The starting design is a 115-residue nanobody that sits against a helical stretch of its target, a resolvase/invertase-type recombinase catalytic domain-containing protein from Nocardia. Structures and binding effects here all come from computer modelling, with nothing measured.

Target: MIYGYARAAHPWDLTVEVVSLRRSGCDHVFHDAYTEDDPREDWAQLIERVQPGDTIRFVEFDRVARDTDEAVFILDGLTELGVQTEFLVHRH

Starting nanobody: QVQLQESGGGLVQAGGSLRLSCAASGSVSGNYAWTWYRQAPGKQREWVATMYSSGDIDYASSVEGRFTLSRDNAKNTVYLQMNSLKPEDTAVYYCNLLLNLKDYWGQGTQVTVSS

Computed backbone of the complex, before any changes:
């Protein structure tokens, strides 16, 4: 299963990210908005759903988390679960 | 709650044309992406074309120049004009509306292109 995860501050950008991830071949795309009270509900659902051998695809690295150390921690945890991660934009 | 009704599918010879329609049951305004996907038997779903609420339209390279996406705002309907059809265009075509970040899907319409 190839999942997409999108996260953006503005609804227009989020709409474009969801479509971009679907264009790339994601079977299902989860999305959260950046808000002060955003609990990342879709991220929690995605993490409950993924299994070893699945892929999570992001548009860019900073969609994992705004803080780089947090993003690395999350990605390392996914690797330990046997979940692969991919990014549409490799070069930033 | 929005419902999507696809129509216009059928059997056509290679080189022919079809026009697919996707009619929404309610007003479609605000932030949206209106997308056609297709899926051939035993294959992954493939993105075909998207119209954004900005008016921007993107096409898959495999259909660009042959397919045209348009909208009739008064009818809350998008059309996919498919010209110069090839056997590899054979698939079930699905309409998707991502409206204010909520997904609505049609049930699909079969397009079969014979050689």

Numbering runs sequentially along each chain, without an antibody scheme. In CDR1, the binder's Asn31 meets target Pro11, Trp12 and Thr15. From CDR2, Thr50 and Tyr52 cover target Val19, with Tyr52 also reaching Val16. From CDR3, Leu98 and Leu101 lie against target Leu14, Thr15 and Val18, and Leu101 reaches His31 on a strand. Further along the helix, target Arg22 meets the binder's Tyr37, Asn96 and Asp103, while Arg23 meets Trp47 and Asp58.

Each design is built on and compared with the baseline, meaning the best design so far. Replacements are always in the binder.

The first design is Asn96Gly, at a CDR3 residue that hydrogen-bonds to target Arg22. Put simply, it is predicted to make the binder stick far less tightly. The model finds no reliable docked arrangement. Glycine removes the amide and frees the backbone, so either the lost bond or a looser CDR3 could be responsible.

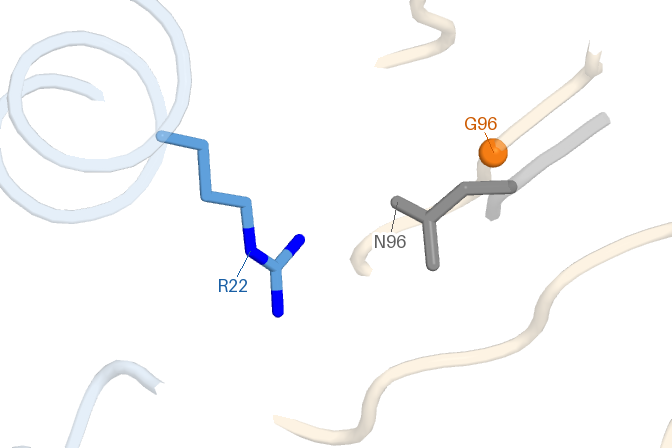
Asn96Gly beside target Arg22, with the old side chain in gray, the new residue in orange and the target in blue. The close-ups each come from a single predicted structure, whose polar contacts are dashed; the discussion ignores those that don't recur across predictions.

Next come Tyr32His and Leu98Tyr. Tyr32 only grazes target Thr15, while Leu98 rests on Thr15 and Val18. I'd call the pair a heavy loser for predicted binding. The placement becomes uncertain. A tyrosine may be too bulky for the leucine's spot, though the histidine could share the blame.

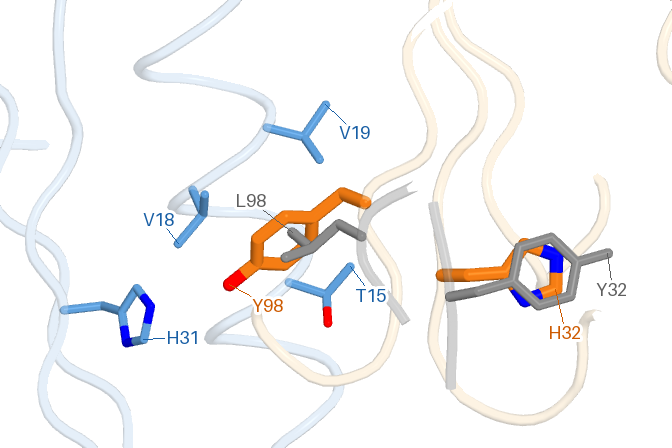
Leu98Tyr and Tyr32His with target Thr15, Val18, Val19 and His31.

Tyr52Val changes the CDR2 ring that lies over target Val16 and Val19. Computed affinity after this replacement is greatly reduced, and no dependable complex emerges. Valine is hydrophobic but short, and probably cannot reach across this patch.

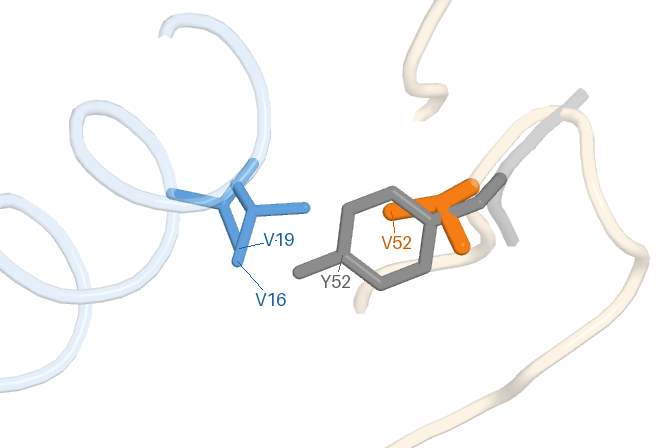
Tyr52Val with target Val16 and Val19.

Asp58Thr replaces the CDR2 acid that forms a salt bridge with target Arg23. When introduced into this binder, it impairs predicted binding. Thr58 makes no lasting contact with the target, which suggests that a short, neutral side chain leaves the arginine without a partner here.

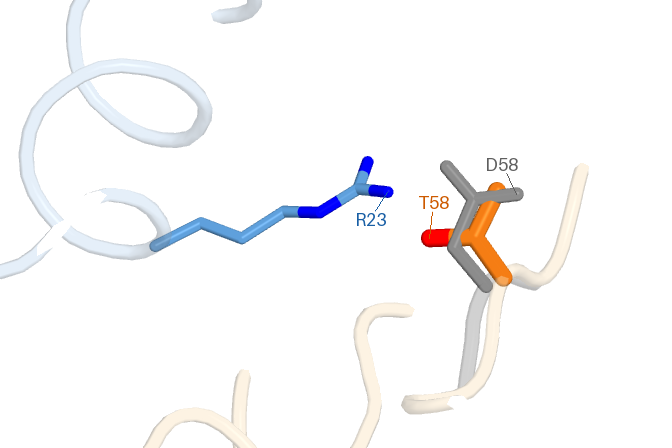
Asp58Thr beside target Arg23.

Tyr52Glu goes back to the tyrosine covering target Val16 and Val19. Applied to the baseline, it strongly disfavors modelled binding, leaving the docking unresolved. A carboxylate against the valines would pay for shedding its water and probably get little in return.

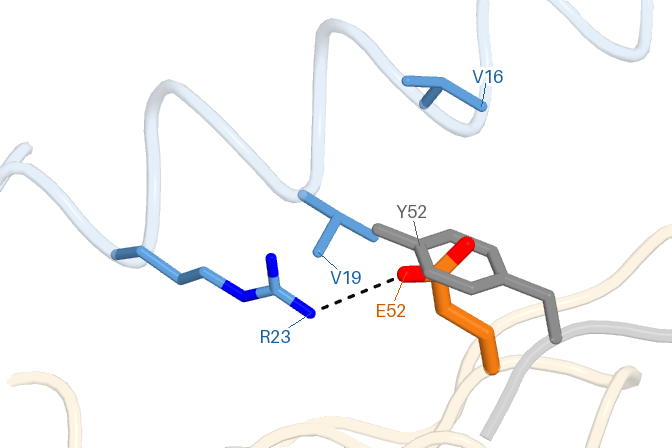
Tyr52Glu with target Val16, Val19 and Arg23.

The next design combines Gly30Asn, Tyr52Gln and Leu98Ile. Gly30 has no regular target contact, Tyr52 covers target Val16 and Val19, and Leu98 meets Thr15 and Val18. In short, the binder is expected to hold on much less tightly. There is no trustworthy complex to inspect. A polar amide over the valines is one suspect, but the effects can't be separated.

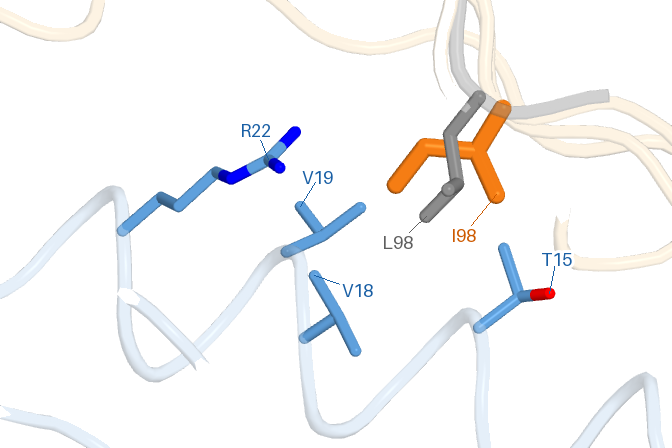
Leu98Ile with target Thr15, Val18, Val19 and Arg22.

Now take Asn31Ile, Tyr32Leu and Leu101Met. Asn31 leans on target Trp12 and hydrogen-bonds to Thr15 and the Pro11 backbone, and Tyr32 brushes Thr15. Leu101 lies on target Leu14 and Thr15, with a backbone hydrogen bond to His31. I'd count this set as a loser in the predictions. The binder's position is left in doubt. Isoleucine can't make the asparagine's side-chain hydrogen bonds, which may be part of the cost.

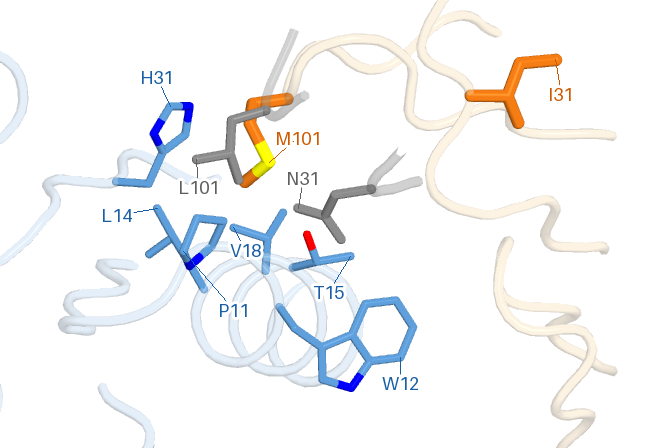
Leu101Met and Asn31Ile with target Pro11, Trp12, Leu14, Thr15, Val18 and His31.

Leu101Thr changes only the CDR3 leucine that meets target Leu14, Thr15 and His31. Predicted affinity drops. Thr101 merely skims Leu14 and His31, so the smaller, more polar side chain seems unable to fill the space. Even the backbone hydrogen bond is gone, perhaps because the side chain helped seat the loop.

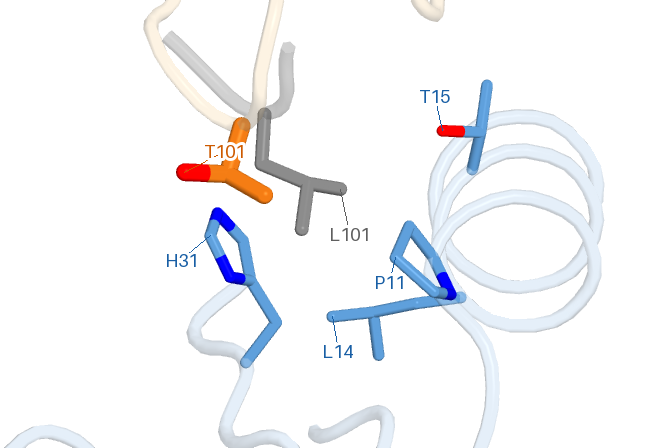
Leu101Thr with target Pro11, Leu14, Thr15 and His31.

Asn31Leu, Asn96Ile and Leu98Ile come together. The asparagines hydrogen-bond to the target, Asn31 at Pro11 and Thr15 and Asn96 at Arg22, while Leu98 sits on Thr15 and Val18. Introduced together, these replacements severely impair computed binding. No convincing fit is found. Swapping polar groups for hydrocarbon may leave the target's own polar groups unsatisfied.

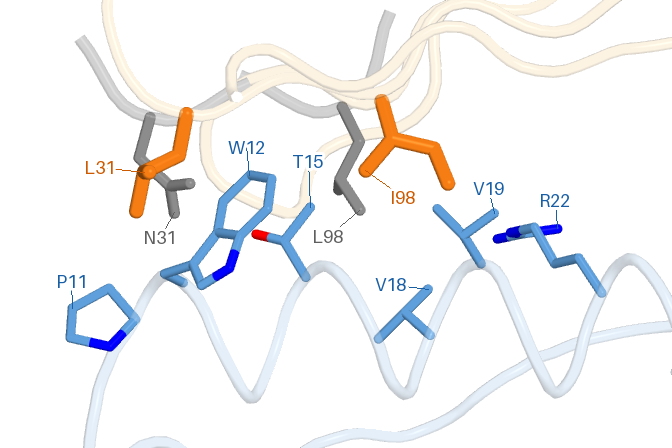
Asn31Leu and Leu98Ile with target Pro11, Trp12, Thr15, Val18, Val19 and Arg22.

Asn96Val with Leu98Ile alters the CDR3 residues facing target Arg22 and the Thr15/Val18 patch, respectively. On the baseline, the pair is predicted to work heavily against binding, and the model can't settle on a placement. Both new residues branch right next to the backbone, which might crowd this part of CDR3.

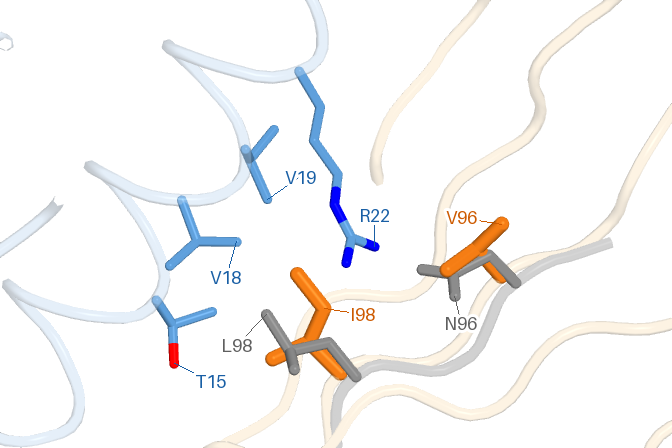
Leu98Ile and Asn96Val with target Thr15, Val18, Val19 and Arg22.

Another design carries Asn31Tyr, Ala33Val and Leu101Ile. Asn31 engages target Pro11, Trp12 and Thr15, Ala33 lightly touches Thr15 and Val19, and Leu101 meets Leu14, Thr15 and His31. Simply put, the modelled grip is far weaker. Without a reliable structure, I can only guess that the larger CDR1 side chains crowd the helix or that isoleucine fits poorly.

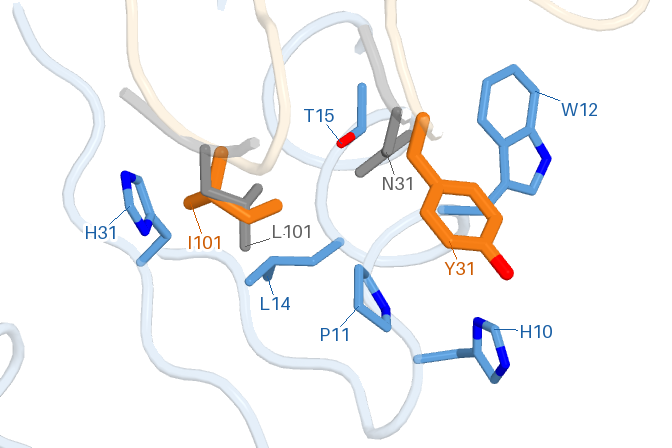
Leu101Ile and Asn31Tyr with target His10, Pro11, Trp12, Leu14, Thr15 and His31.

Asp103Gly replaces the CDR3 aspartate that forms a salt bridge with target Arg22. I'd call it a loser for expected binding. The docking becomes unreliable. Losing the charge pair is the simplest explanation, although glycine may also loosen the loop.

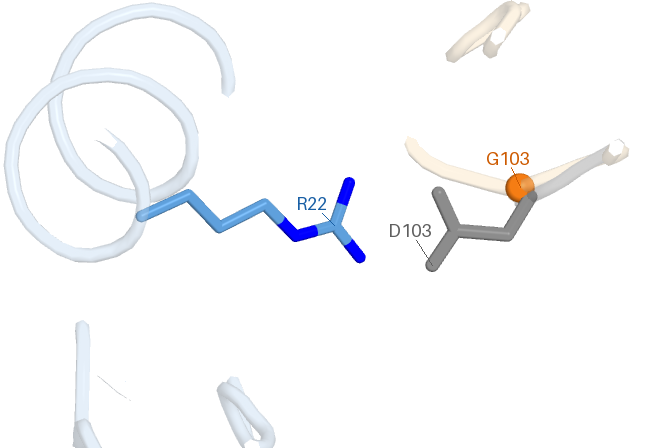
Asp103Gly beside target Arg22, with the variant overlaid on the baseline's pose.

Then come Asn31Ser, Tyr52Gly and Asn96Trp, at residues that contact target Pro11/Trp12/Thr15, Val16/Val19 and Arg22, respectively. Modelled affinity is sharply reduced, with no well-defined complex. Glycine offers the valines no side chain and tryptophan is much larger than asparagine, so a gap and a clash are both plausible.

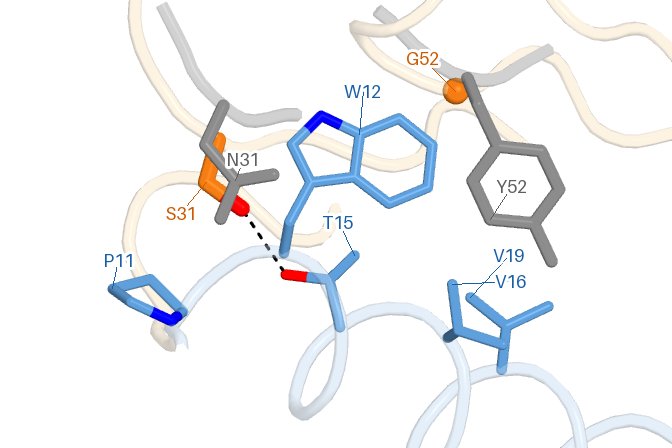
Asn31Ser and Tyr52Gly with target Pro11, Trp12, Thr15, Val16 and Val19.

Tyr52Met and Ser53Pro change neighbors in CDR2, where Tyr52 covers target Val16 and Val19 and Ser53 just brushes Trp12. In this binder, the pair impairs predicted binding. The resulting placement isn't dependable. Methionine keeps a long hydrophobic side chain, but proline may distort the loop, and neither is tested alone.

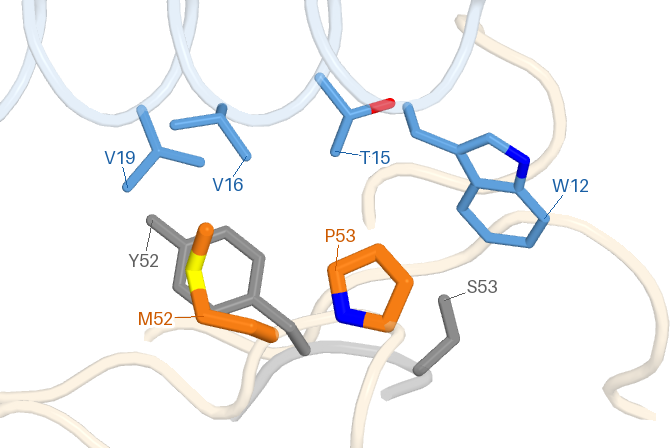
Tyr52Met and Ser53Pro with target Trp12, Thr15, Val16 and Val19, the variant overlaid on the baseline's pose.

Asn96Thr returns to the asparagine that hydrogen-bonds to target Arg22. Applied to the baseline, it strongly disfavors computed binding. Again the model offers no firm arrangement. Polarity alone apparently isn't enough here, and asparagine's particular reach or shape may be what counts.

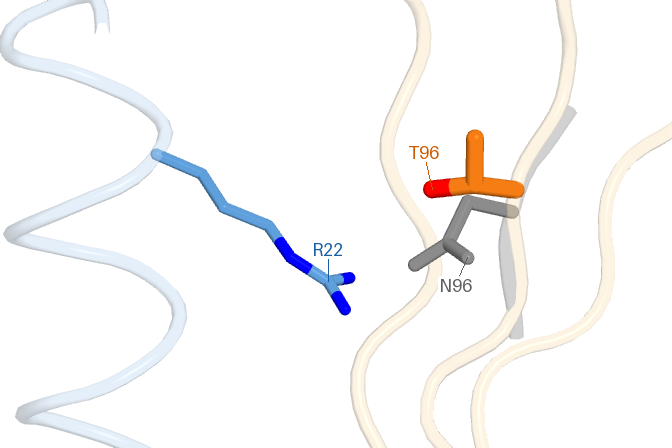
Asn96Thr beside target Arg22.

Asp58Glu is paired with Leu101Ile. Asp58 forms the salt bridge to target Arg23, and Leu101 lies against Leu14, Thr15 and His31. Put plainly, the binder is predicted to stick less tightly, and how it docks is unclear. Both replacements preserve the chemistry, so geometry at one or both sites is the likely issue.

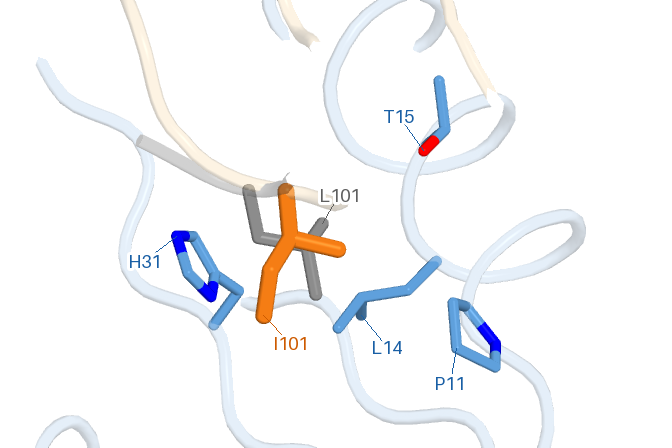
Leu101Ile with target Pro11, Leu14, Thr15 and His31.

Ser54Asn changes a CDR2 residue with no consistent target contact. I'd call it a winner for predicted binding, and it enters the baseline. Asn54 now rests against target Trp12. The longer side chain, with its flat amide, probably adds contact with the indole ring without giving up an existing interaction.

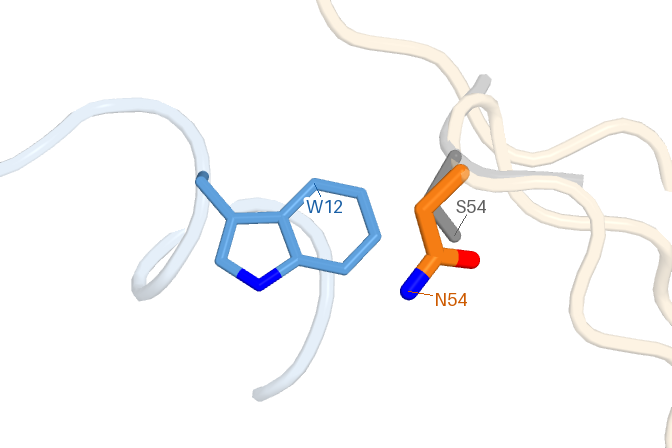
Ser54Asn beside target Trp12.

On that baseline come Val28Leu and Thr50Ala. Val28, in CDR1, makes no sustained target contact, while Thr50 presses on target Val19. Computed affinity improves, and both replacements are carried forward.

Leu28 still stays clear of the target, and Ala50 only grazes Val19. Elsewhere, the backbone of the binder's Tyr59 gains a hydrogen bond to target Arg23, and Leu101 trades contact with target Pro11 for packing on His31. The binder's Tyr37 loses its contact with target Arg22, and Asn96 loses its hydrogen bond there, so that bond is evidently dispensable in this setting. The smaller alanine may let the binder settle differently, but neither replacement is isolated.

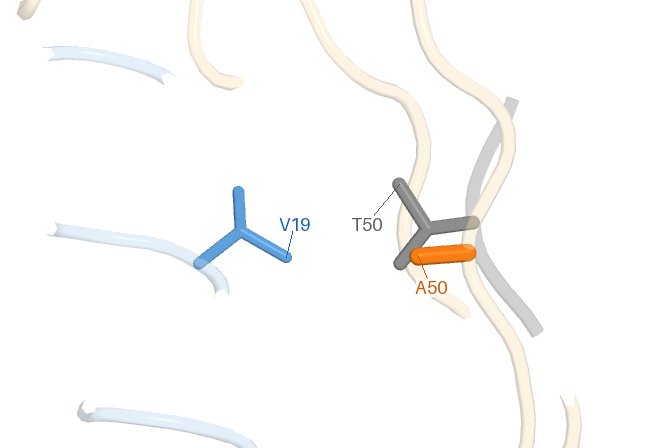
Thr50Ala beside target Val19.

Tyr52Leu, Ser53Gln and Asp58Gln are applied together. In the baseline, Tyr52 touches target Trp12, Val16 and Val19, Ser53 skims Trp12, and Asp58 has its salt bridge to Arg23. Introduced as a set, they improve predicted binding, and all are kept.

Leu52 holds on to Trp12 and Val19 but lets go of Val16. Gln53 now lies against Trp12, and Gln58 rests on Arg23 without a salt bridge. Fuller coverage of the tryptophan may outweigh the losses. Leucine reaches further than valine, and glutamine further than threonine, which could explain the contacts they retain. Still, the surroundings have changed since those earlier designs, and no single replacement can claim the gain.

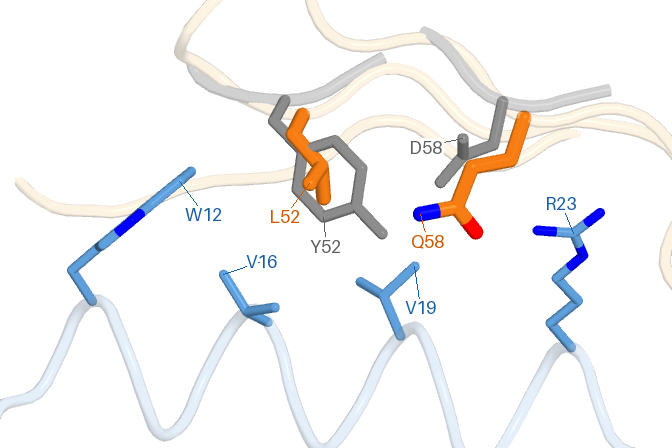
Tyr52Leu and Asp58Gln with target Trp12, Val16, Val19 and Arg23.

That design is the best overall, with Val28Leu, Thr50Ala, Tyr52Leu, Ser53Gln, Ser54Asn and Asp58Gln. It is predicted to bind far better than the start, and the model is confident about its interface.

Final nanobody: QVQLQESGGGLVQAGGSLRLSCAASGSLSGNYAWTWYRQAPGKQREWVAAMLQNGDIQYASSVEGRFTLSRDNAKNTVYLQMNSLKPEDTAVYYCNLLLNLKDYWGQGTQVTVSS

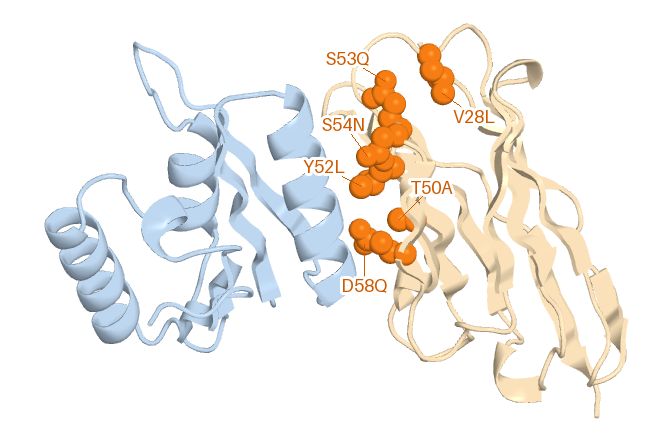
The whole final complex, with the target in pale blue, the binder in pale orange and the side chains that differ from the start as orange spheres.

So what does this target want? The predictions favor a binder that surrounds target Trp12, here with Asn31, Leu52, Gln53 and Asn54. Asparagine at 54 is the only gain shown by a lone replacement. They also favor hydrophobic cover along the helix, with the binder's Leu52 on target Val19, Leu98 on Val18, and Leu101 on Leu14 and the neighboring His31. Position 52 needs reach but apparently no ring, and position 50 can be small.

At the target's arginines, the predictions favor keeping the binder's Asp103 paired with Arg22, with framework Trp47 lying against both Arg22 and Arg23. Position 58 should reach Arg23, as aspartate or, in the final combination, glutamine. Asn96 is worth keeping even though its hydrogen bond disappears, since every design that replaces it does much worse in the model.

The modelled results argue against valine or glutamate at binder position 52, threonine at 58, 96 or 101, and glycine at 96 or 103. Designs that alter Asn31 or Leu98 also fare poorly, but always carry other replacements, so the case for preserving those residues is less direct.